Side-chain changes in a minibinder against a DUF4188 domain-containing protein

The site on this DUF4188 domain-containing protein posed a mixed chemical problem: aromatic and aliphatic side chains, which favor burial, lay among arginines, which need water or polar partners. A 63-residue minibinder addressed both with an N-terminal loop and helices. All structures, and every gain or loss described here, were computed rather than measured.

Target: MSSIIPQRMTAEIDGDFVVFLIGMRINKWWLPHKWVPVSRAMFRMLKELENSASDDTGFLGVERAGSVFIQYWRSFDHLETYARAGDHEHWPAWARFNALLGKTRGDVGIWHETYLVKAGSYENVYSGMPPFGLGKAMEPQGGLVPATGSREAARDRLRSQ

Starting binder: DVNIFDFGEDPDYKRSAFYAMKKIVNEGLADKEMYKIIYELLEDTGVDKPEVRELKKKLEKLI

Computed backbone of the complex, before any changes:
């Protein structure tokens, strides 16, 4: 278990990055043949990505948040390359299950959203947290630093955009 | 709504995937093949709680 950092922390990232949200919804719990394989595919994808975070795949990190995996990627090209390779093993496991089960789309819901983030177009503050989210994803690049002193620079950046 | 990512964090949470799996197993709503896949899913989540361990033990007798 990662230790709590009792200070207010922030992280800055050089360049652009991508936030990818993916999740599913079990609409009919009594039909496990519909949702269990999809849920299993989701967790296998998570495990695969966590094991590859040290490689040059462009995957930076993931958080499990309820029904959503929040993924951080170096670029859209890296994410798309993973998704295309996943047409064979990684990505399509759950997408293939969704297609097979999708004849009755009301039984299992699948969704995703992709956000391209330009350099500087974000802010983050973590207080009393272990390494988390974007700050955790950026640990190889210096990671979390104290948010002491003036914190208005990040807010001013967002306002001037 | 059933939260597919709540696999035993709150075993009394009736809108969790864990609660749904408990009902399916306890009420005999699936077959041996499905119980095997449910067992594998519980392993894939990495959750190690007493209630999850007990459900796994039940499943071991069914598969």
């Amino acid at each position: 278990m990662s230790s709590i950092i009792p200070q207010r922390m922030t992280a800055e990232i050089d360049g652009d990055f991508v936030v990818f949200l993916i999740g599913m919804r079990i609409n009919k719990w009594w039909l496990p043949h519909k949702w269990v394989p999809v849920s299993r595919a989701m967790f296998r994808m998570l495990k695969e990505l966590e094991n590859s975070a040290s490689d040059d795949t462009g995957f930076l990190g993931v958080e499990r948040a309820g029904s959503v995996f929040i993924q951080y990627w170096r670029s859209f090209d890296h994410l798309e390359t993973y998704a295309r390779a996943g047409d064979h093993e990684h990505w399509p496991a759950w997408a293939r299950f969704n297609a097979l089960l999708g004849k009755t789309r009301g039984d299992v819901g699948i969704w995703h959203e992709t956000y391209l983030v330009k350099a500087g177009s974000y802010e983050n503050v973590y207080s009393g947290m272990p390494p988390f989210g974007l700050g955790k994803a950026m640990e190889p690049q210096g990671g979390l630093v104290p948010a002491t002193g003036s914190r208005e620079a990040a807010r001013d950046r967002l306002r001037s955009q | 709504d059933v939260n597919i990512f709540d696999f035993g964090e709150d075993p009394d949470y009736k809108r969790s995937a864990f609660y749904a799996m408990k009902k399916i197993v306890n009420e005999g709503l699936a077959d041996k093949e499905m119980y095997k896949i449910i067992y594998e899913l519980l392993e894939d989540t990495g959750v190690d709680k007493p209630e999850v361990r007990e459900l796994k033990k039940k499943l071991e007798k069914l598969i």

Changes always refer to the binder. Each mutant was built on and compared with the baseline, the best design up to that point.

1. I4N+I37K was predicted to bind worse and was dropped. Binder loop residue I4 had rested against target M24 and I26, and I37, in helix 2, against target V36. Polar replacements may have suited these greasy partners poorly, but the mutant could not be placed reliably and neither change was tested alone.

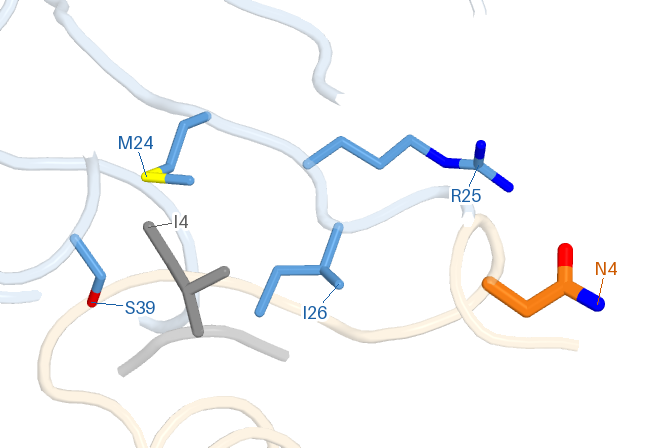
I4N overlaid on the earlier pose near target M24, R25, I26 and S39, with the old side chain gray, the new one orange and target residues blue. In every panel, a dashed line is a polar contact in that particular model; a bond that most other predictions lack is treated as absent in the text.

2. D44E improved the modelled interface greatly and became the baseline. From helix 2, both aspartate and glutamate formed salt bridges with target R40 and R44. The extra methylene perhaps let the carboxylate meet them with less strain, although the contacts alone did not explain so large a gain.

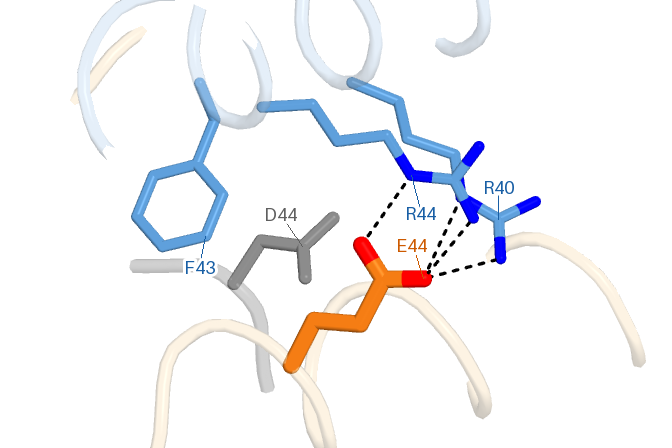
D44E with target R40, F43 and R44.

3. T45W underperformed badly in silico and was discarded. Binder T45, in helix 2, had lain against target F43. The mutant had no trustworthy docked structure, so crowding by the much larger indole remained a guess.

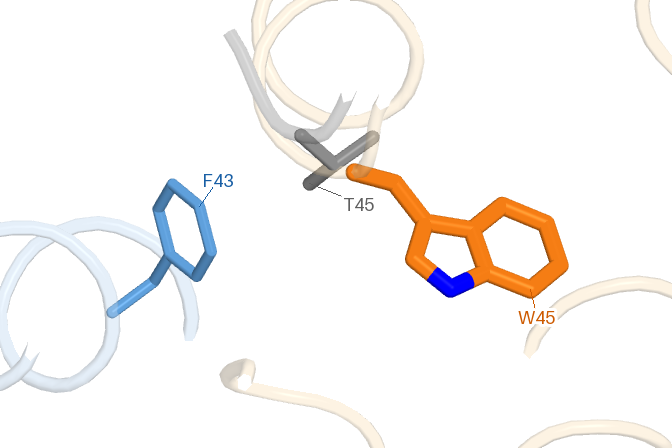
T45W overlaid on the earlier pose beside target F43.

4. N3F+A17P was predicted to bind far more weakly and was rejected. Binder N3, in the loop, had hydrogen-bonded to the backbone of target G66, and A17 had touched target W35. No dependable pose emerged. Proline, lacking an amide hydrogen, may have disrupted helix 1.

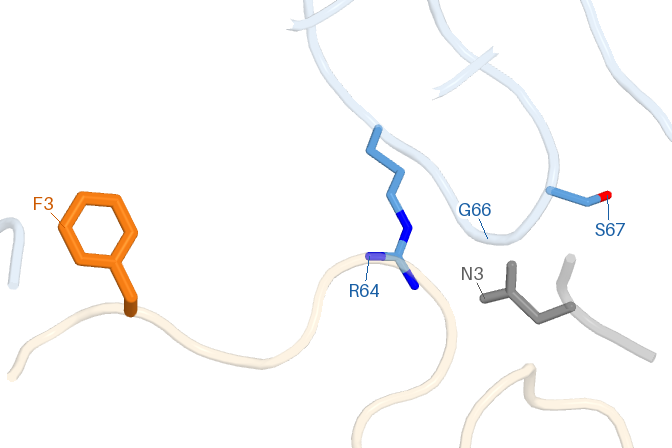
N3F overlaid on the earlier pose near target R64, G66 and S67.

5. With N3M, the modelled interface deteriorated sharply, and the baseline stood. Methionine gave up the hydrogen bond to target G66 and only grazed target R64. Binder A17 and I38 also lost target W35 and V36, respectively, so the cost may have arisen partly away from the loop.

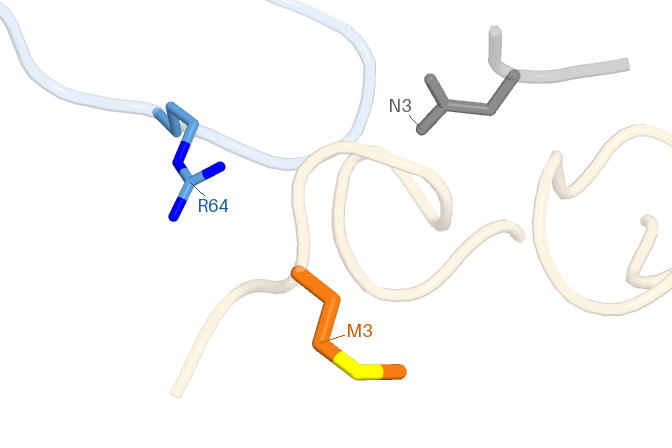
N3M near target R64, with the old binder overlaid on the new pose.

6. I4Y was predicted to bind much worse and was not kept. Isoleucine had contacted target M24, I26 and S39, whereas tyrosine made only a backbone hydrogen bond to target R64. The binder shifted, pulling its F5 off target M24, M42 and F69 and bringing its R15 near the like-charged target R25. Both effects plausibly contributed.

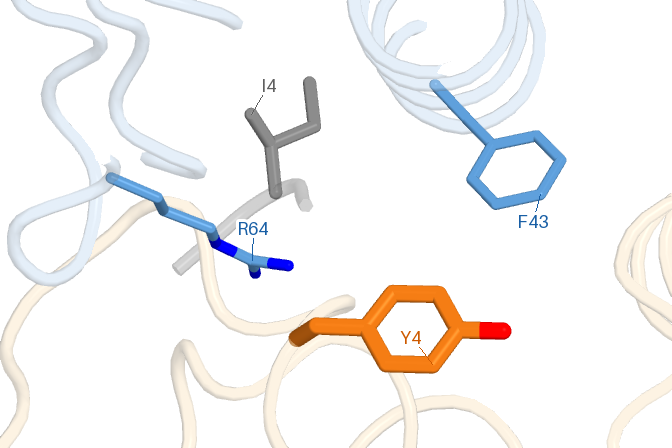
I4Y near target F43 and R64, with the old binder overlaid on the new pose.

7. I24V outperformed the baseline in silico and replaced it. Valine, in helix 1, kept isoleucine's contacts with target W29 and P32, while binder E27 gained target W29 and binder L29 gained target W30. A shorter side chain may have let this region settle closer to the tryptophans.

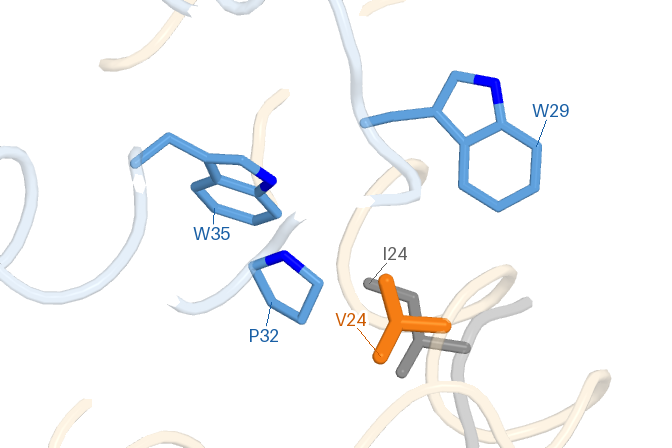
I24V with target W29, P32 and W35.

8. A30L+M34I+I37Q underperformed by a wide margin in silico and was set aside. Binder L30, in the loop between helices, reached target P32 better than alanine had. In helix 2, however, I34 lost methionine's contact with target V36, and Q37 only brushed target R40, where isoleucine had packed. Binder L29 also left target W29 and W30. No single change could be blamed.

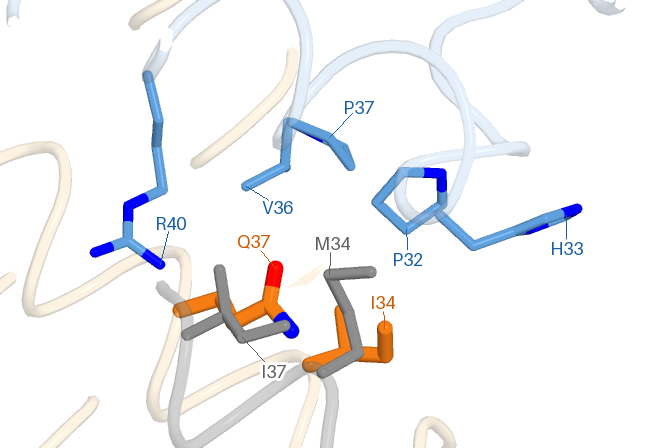
M34I and I37Q with target P32, H33, V36, P37 and R40.

9. N3F+I37A was predicted to bind more tightly and was adopted. Binder F3 gave up asparagine's contact with target G66 without finding a stable partner, and A37 scarcely reached target R40. Binder E40 and L41 gained packing on target R40 and S39, respectively, perhaps as helix 2 settled. Since F3 was tolerated here, suspicion for mutant 4 fell on the proline.

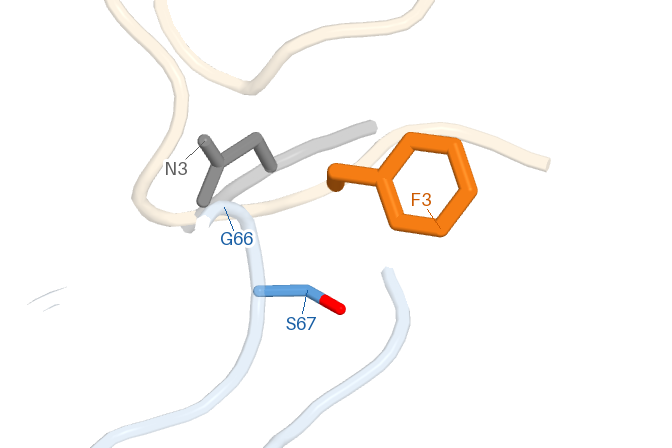
N3F with target G66 and S67.

10. The modelled interface improved with I4W+A17G+A37Q, which was carried forward. Binder I4 had by then only skimmed the target, whereas W4 lay against target R25 and S67; an indole offers a broad face to arginine. G17 and Q37 stayed marginal, like the alanines they replaced. Binder F7 gained target W35, and binder E9 formed a salt bridge with target R64. Credit could not be divided among the changes.

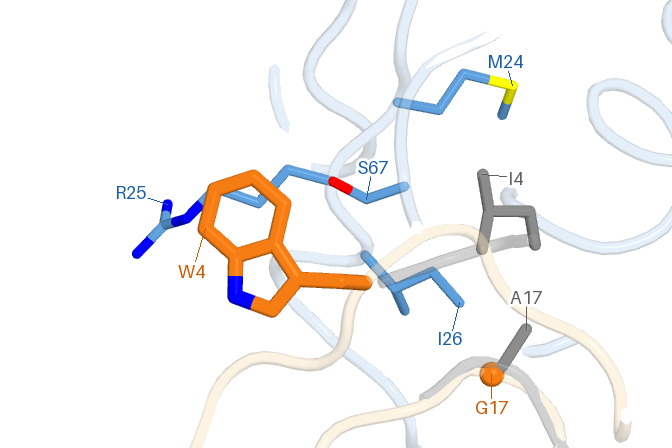
I4W and A17G with target M24, R25, I26 and S67, the old binder overlaid on the new pose.

11. A20T+E44Y was predicted to bind far worse and was dropped. In helix 1, T20 added target W29 to alanine's contact with target W35. Y44 spread over target R40, F43, R44 and K47 but forfeited glutamate's salt bridges, and binder F3 lost a backbone hydrogen bond to target I26. Extra packing apparently could not offset these losses.

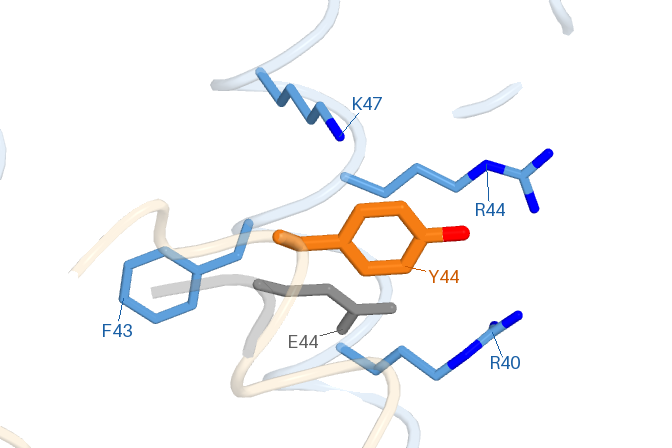
E44Y with target R40, F43, R44 and K47.

12. M21Y+L29F made the modelled interface deteriorate markedly and was discarded. The new rings kept the old partners: target W35 for Y21 in helix 1, and target W29 and W30 for F29 in the connecting loop. Binder F7, however, lost target I26, W35 and S39, suggesting that the added bulk displaced it.

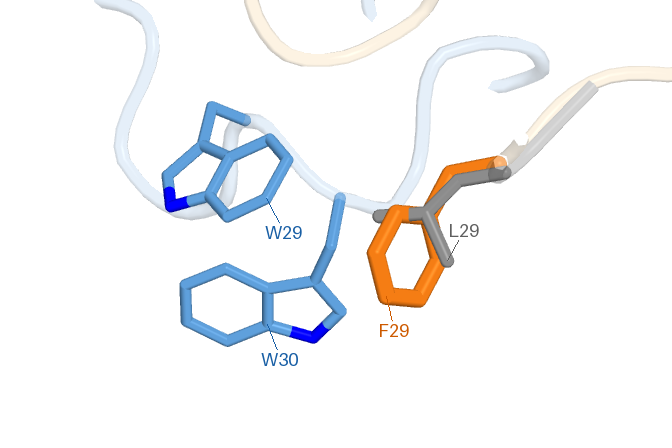
L29F with target W29 and W30.

13. F7M+E40W+L41H underperformed in silico, leaving the baseline unchanged. Binder F7, in the loop, had spanned target I26, W35, S39 and F43, but M7 held none consistently. In helix 2, W40 gave up the salt bridge to target R40, while H41 kept leucine's partners and hydrogen-bonded to target S39. Binder F5 also lost target M42 and F43. The lost aromatic packing and charge pairing were both plausible causes.

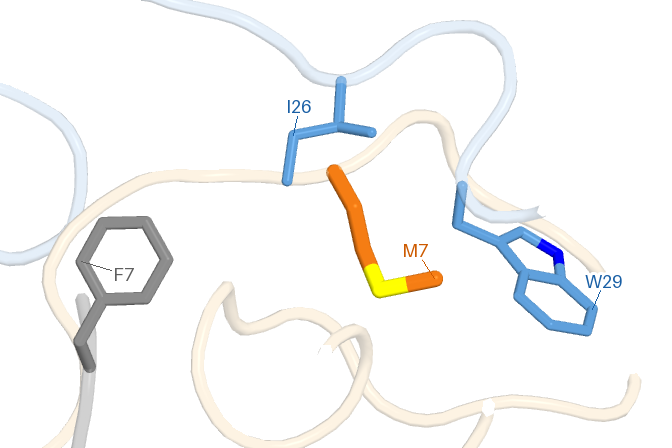
F7M near target I26 and W29, with the old binder overlaid on the new pose.

14. V24W was predicted to bind much more weakly and was rejected. Valine had sat against target W29 and P32; tryptophan met P32 and H33 instead. The pose moved, and binder V2 and F3 came off target R25 and I26. Alongside I24V, this suggested limited room here.

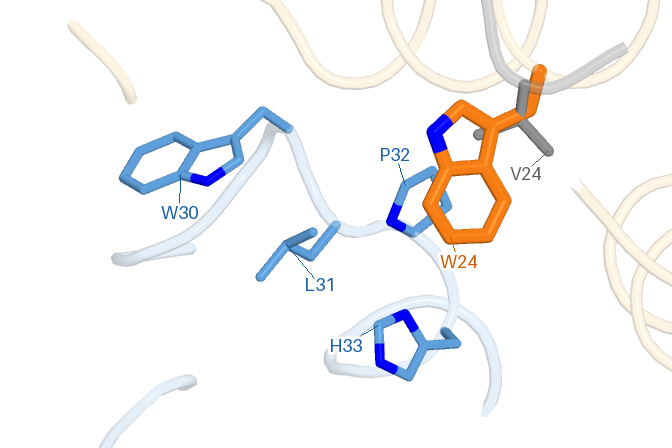
V24W with target W30, L31, P32 and H33, the old binder overlaid on the new pose.

15. Under M34Q, the modelled interface deteriorated severely, so methionine stayed. It had covered target P32, H33 and V36, whereas glutamine made only glancing contact with P32 and H33. The bridge from binder E9 to target R64 also vanished. Although similar in length, the amide was probably too polar for this patch.

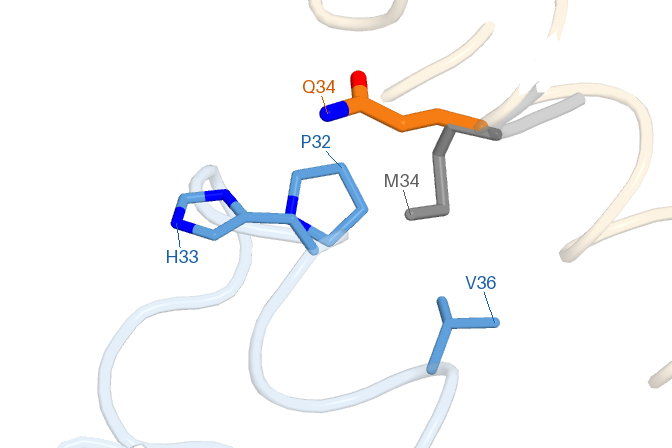
M34Q with target P32, H33 and V36.

16. E44Y+T45E was predicted to bind substantially worse and was not kept. Y44 again traded the salt bridges to target R40 and R44 for packing. E45 stayed on target F43 and replaced threonine's backbone hydrogen bond to target R64 with a salt bridge, but binder E9 lost its own bridge to that arginine. Binder F5 also left target M42 and F69. The new ion pair seemed merely to replace an old one.

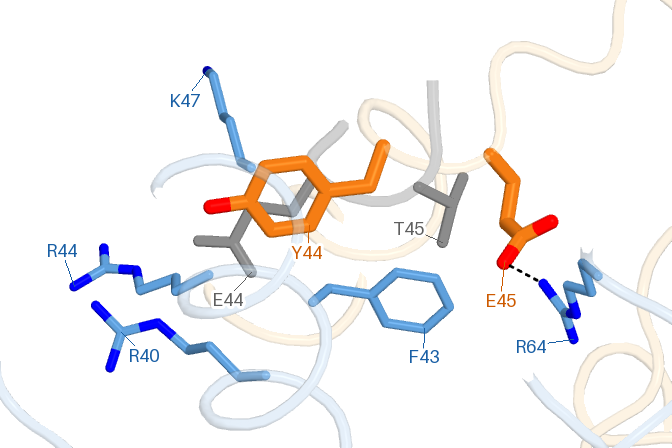
E44Y and T45E with target R40, F43, R44, K47 and R64.

The best design was mutant 10, carrying N3F+I4W+A17G+I24V+I37Q+D44E relative to the start. It was predicted to bind far better than the starting binder, with a confidently modelled interface.

Final binder: DVFWFDFGEDPDYKRSGFYAMKKVVNEGLADKEMYKQIYELLEETGVDKPEVRELKKKLEKLI

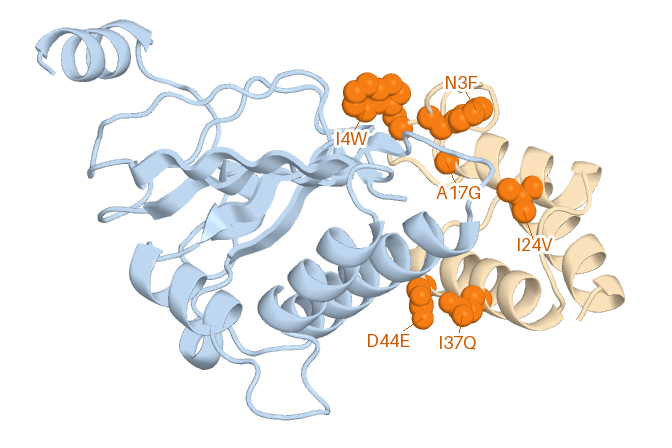
The final complex, with the target pale blue, the binder pale orange and side chains differing from the start as orange spheres.

The predictions favored an aromatic N-terminal loop. Binder F5 covered target M24, M42, F43 and F69, binder F7 spanned target I26, W35, S39 and F43, and binder W4 lay on target R25. Backbone hydrogen bonds from binder F3 and F5 to target I26 and M24 accompanied this packing.

On the tryptophan-rich patch, the models preferred nonpolar side chains of modest bulk: binder V24 and L29 by target W29, binder M21 on target W35, and an unbranched binder M34 across target P32, H33 and V36. The target's arginines were best matched by glutamates, above all binder E44 at R40 and R44, supported by binder E40 at R40 and E9 at R64.

The predictions argued against tryptophan at binder position 24 or 45, glutamine at 34, methionine at 3 and tyrosine at 4. Less certainly, since these came with other changes, they disfavored proline in helix 1, added rings at 21 and 29, and exchanging salt bridges for aromatic packing.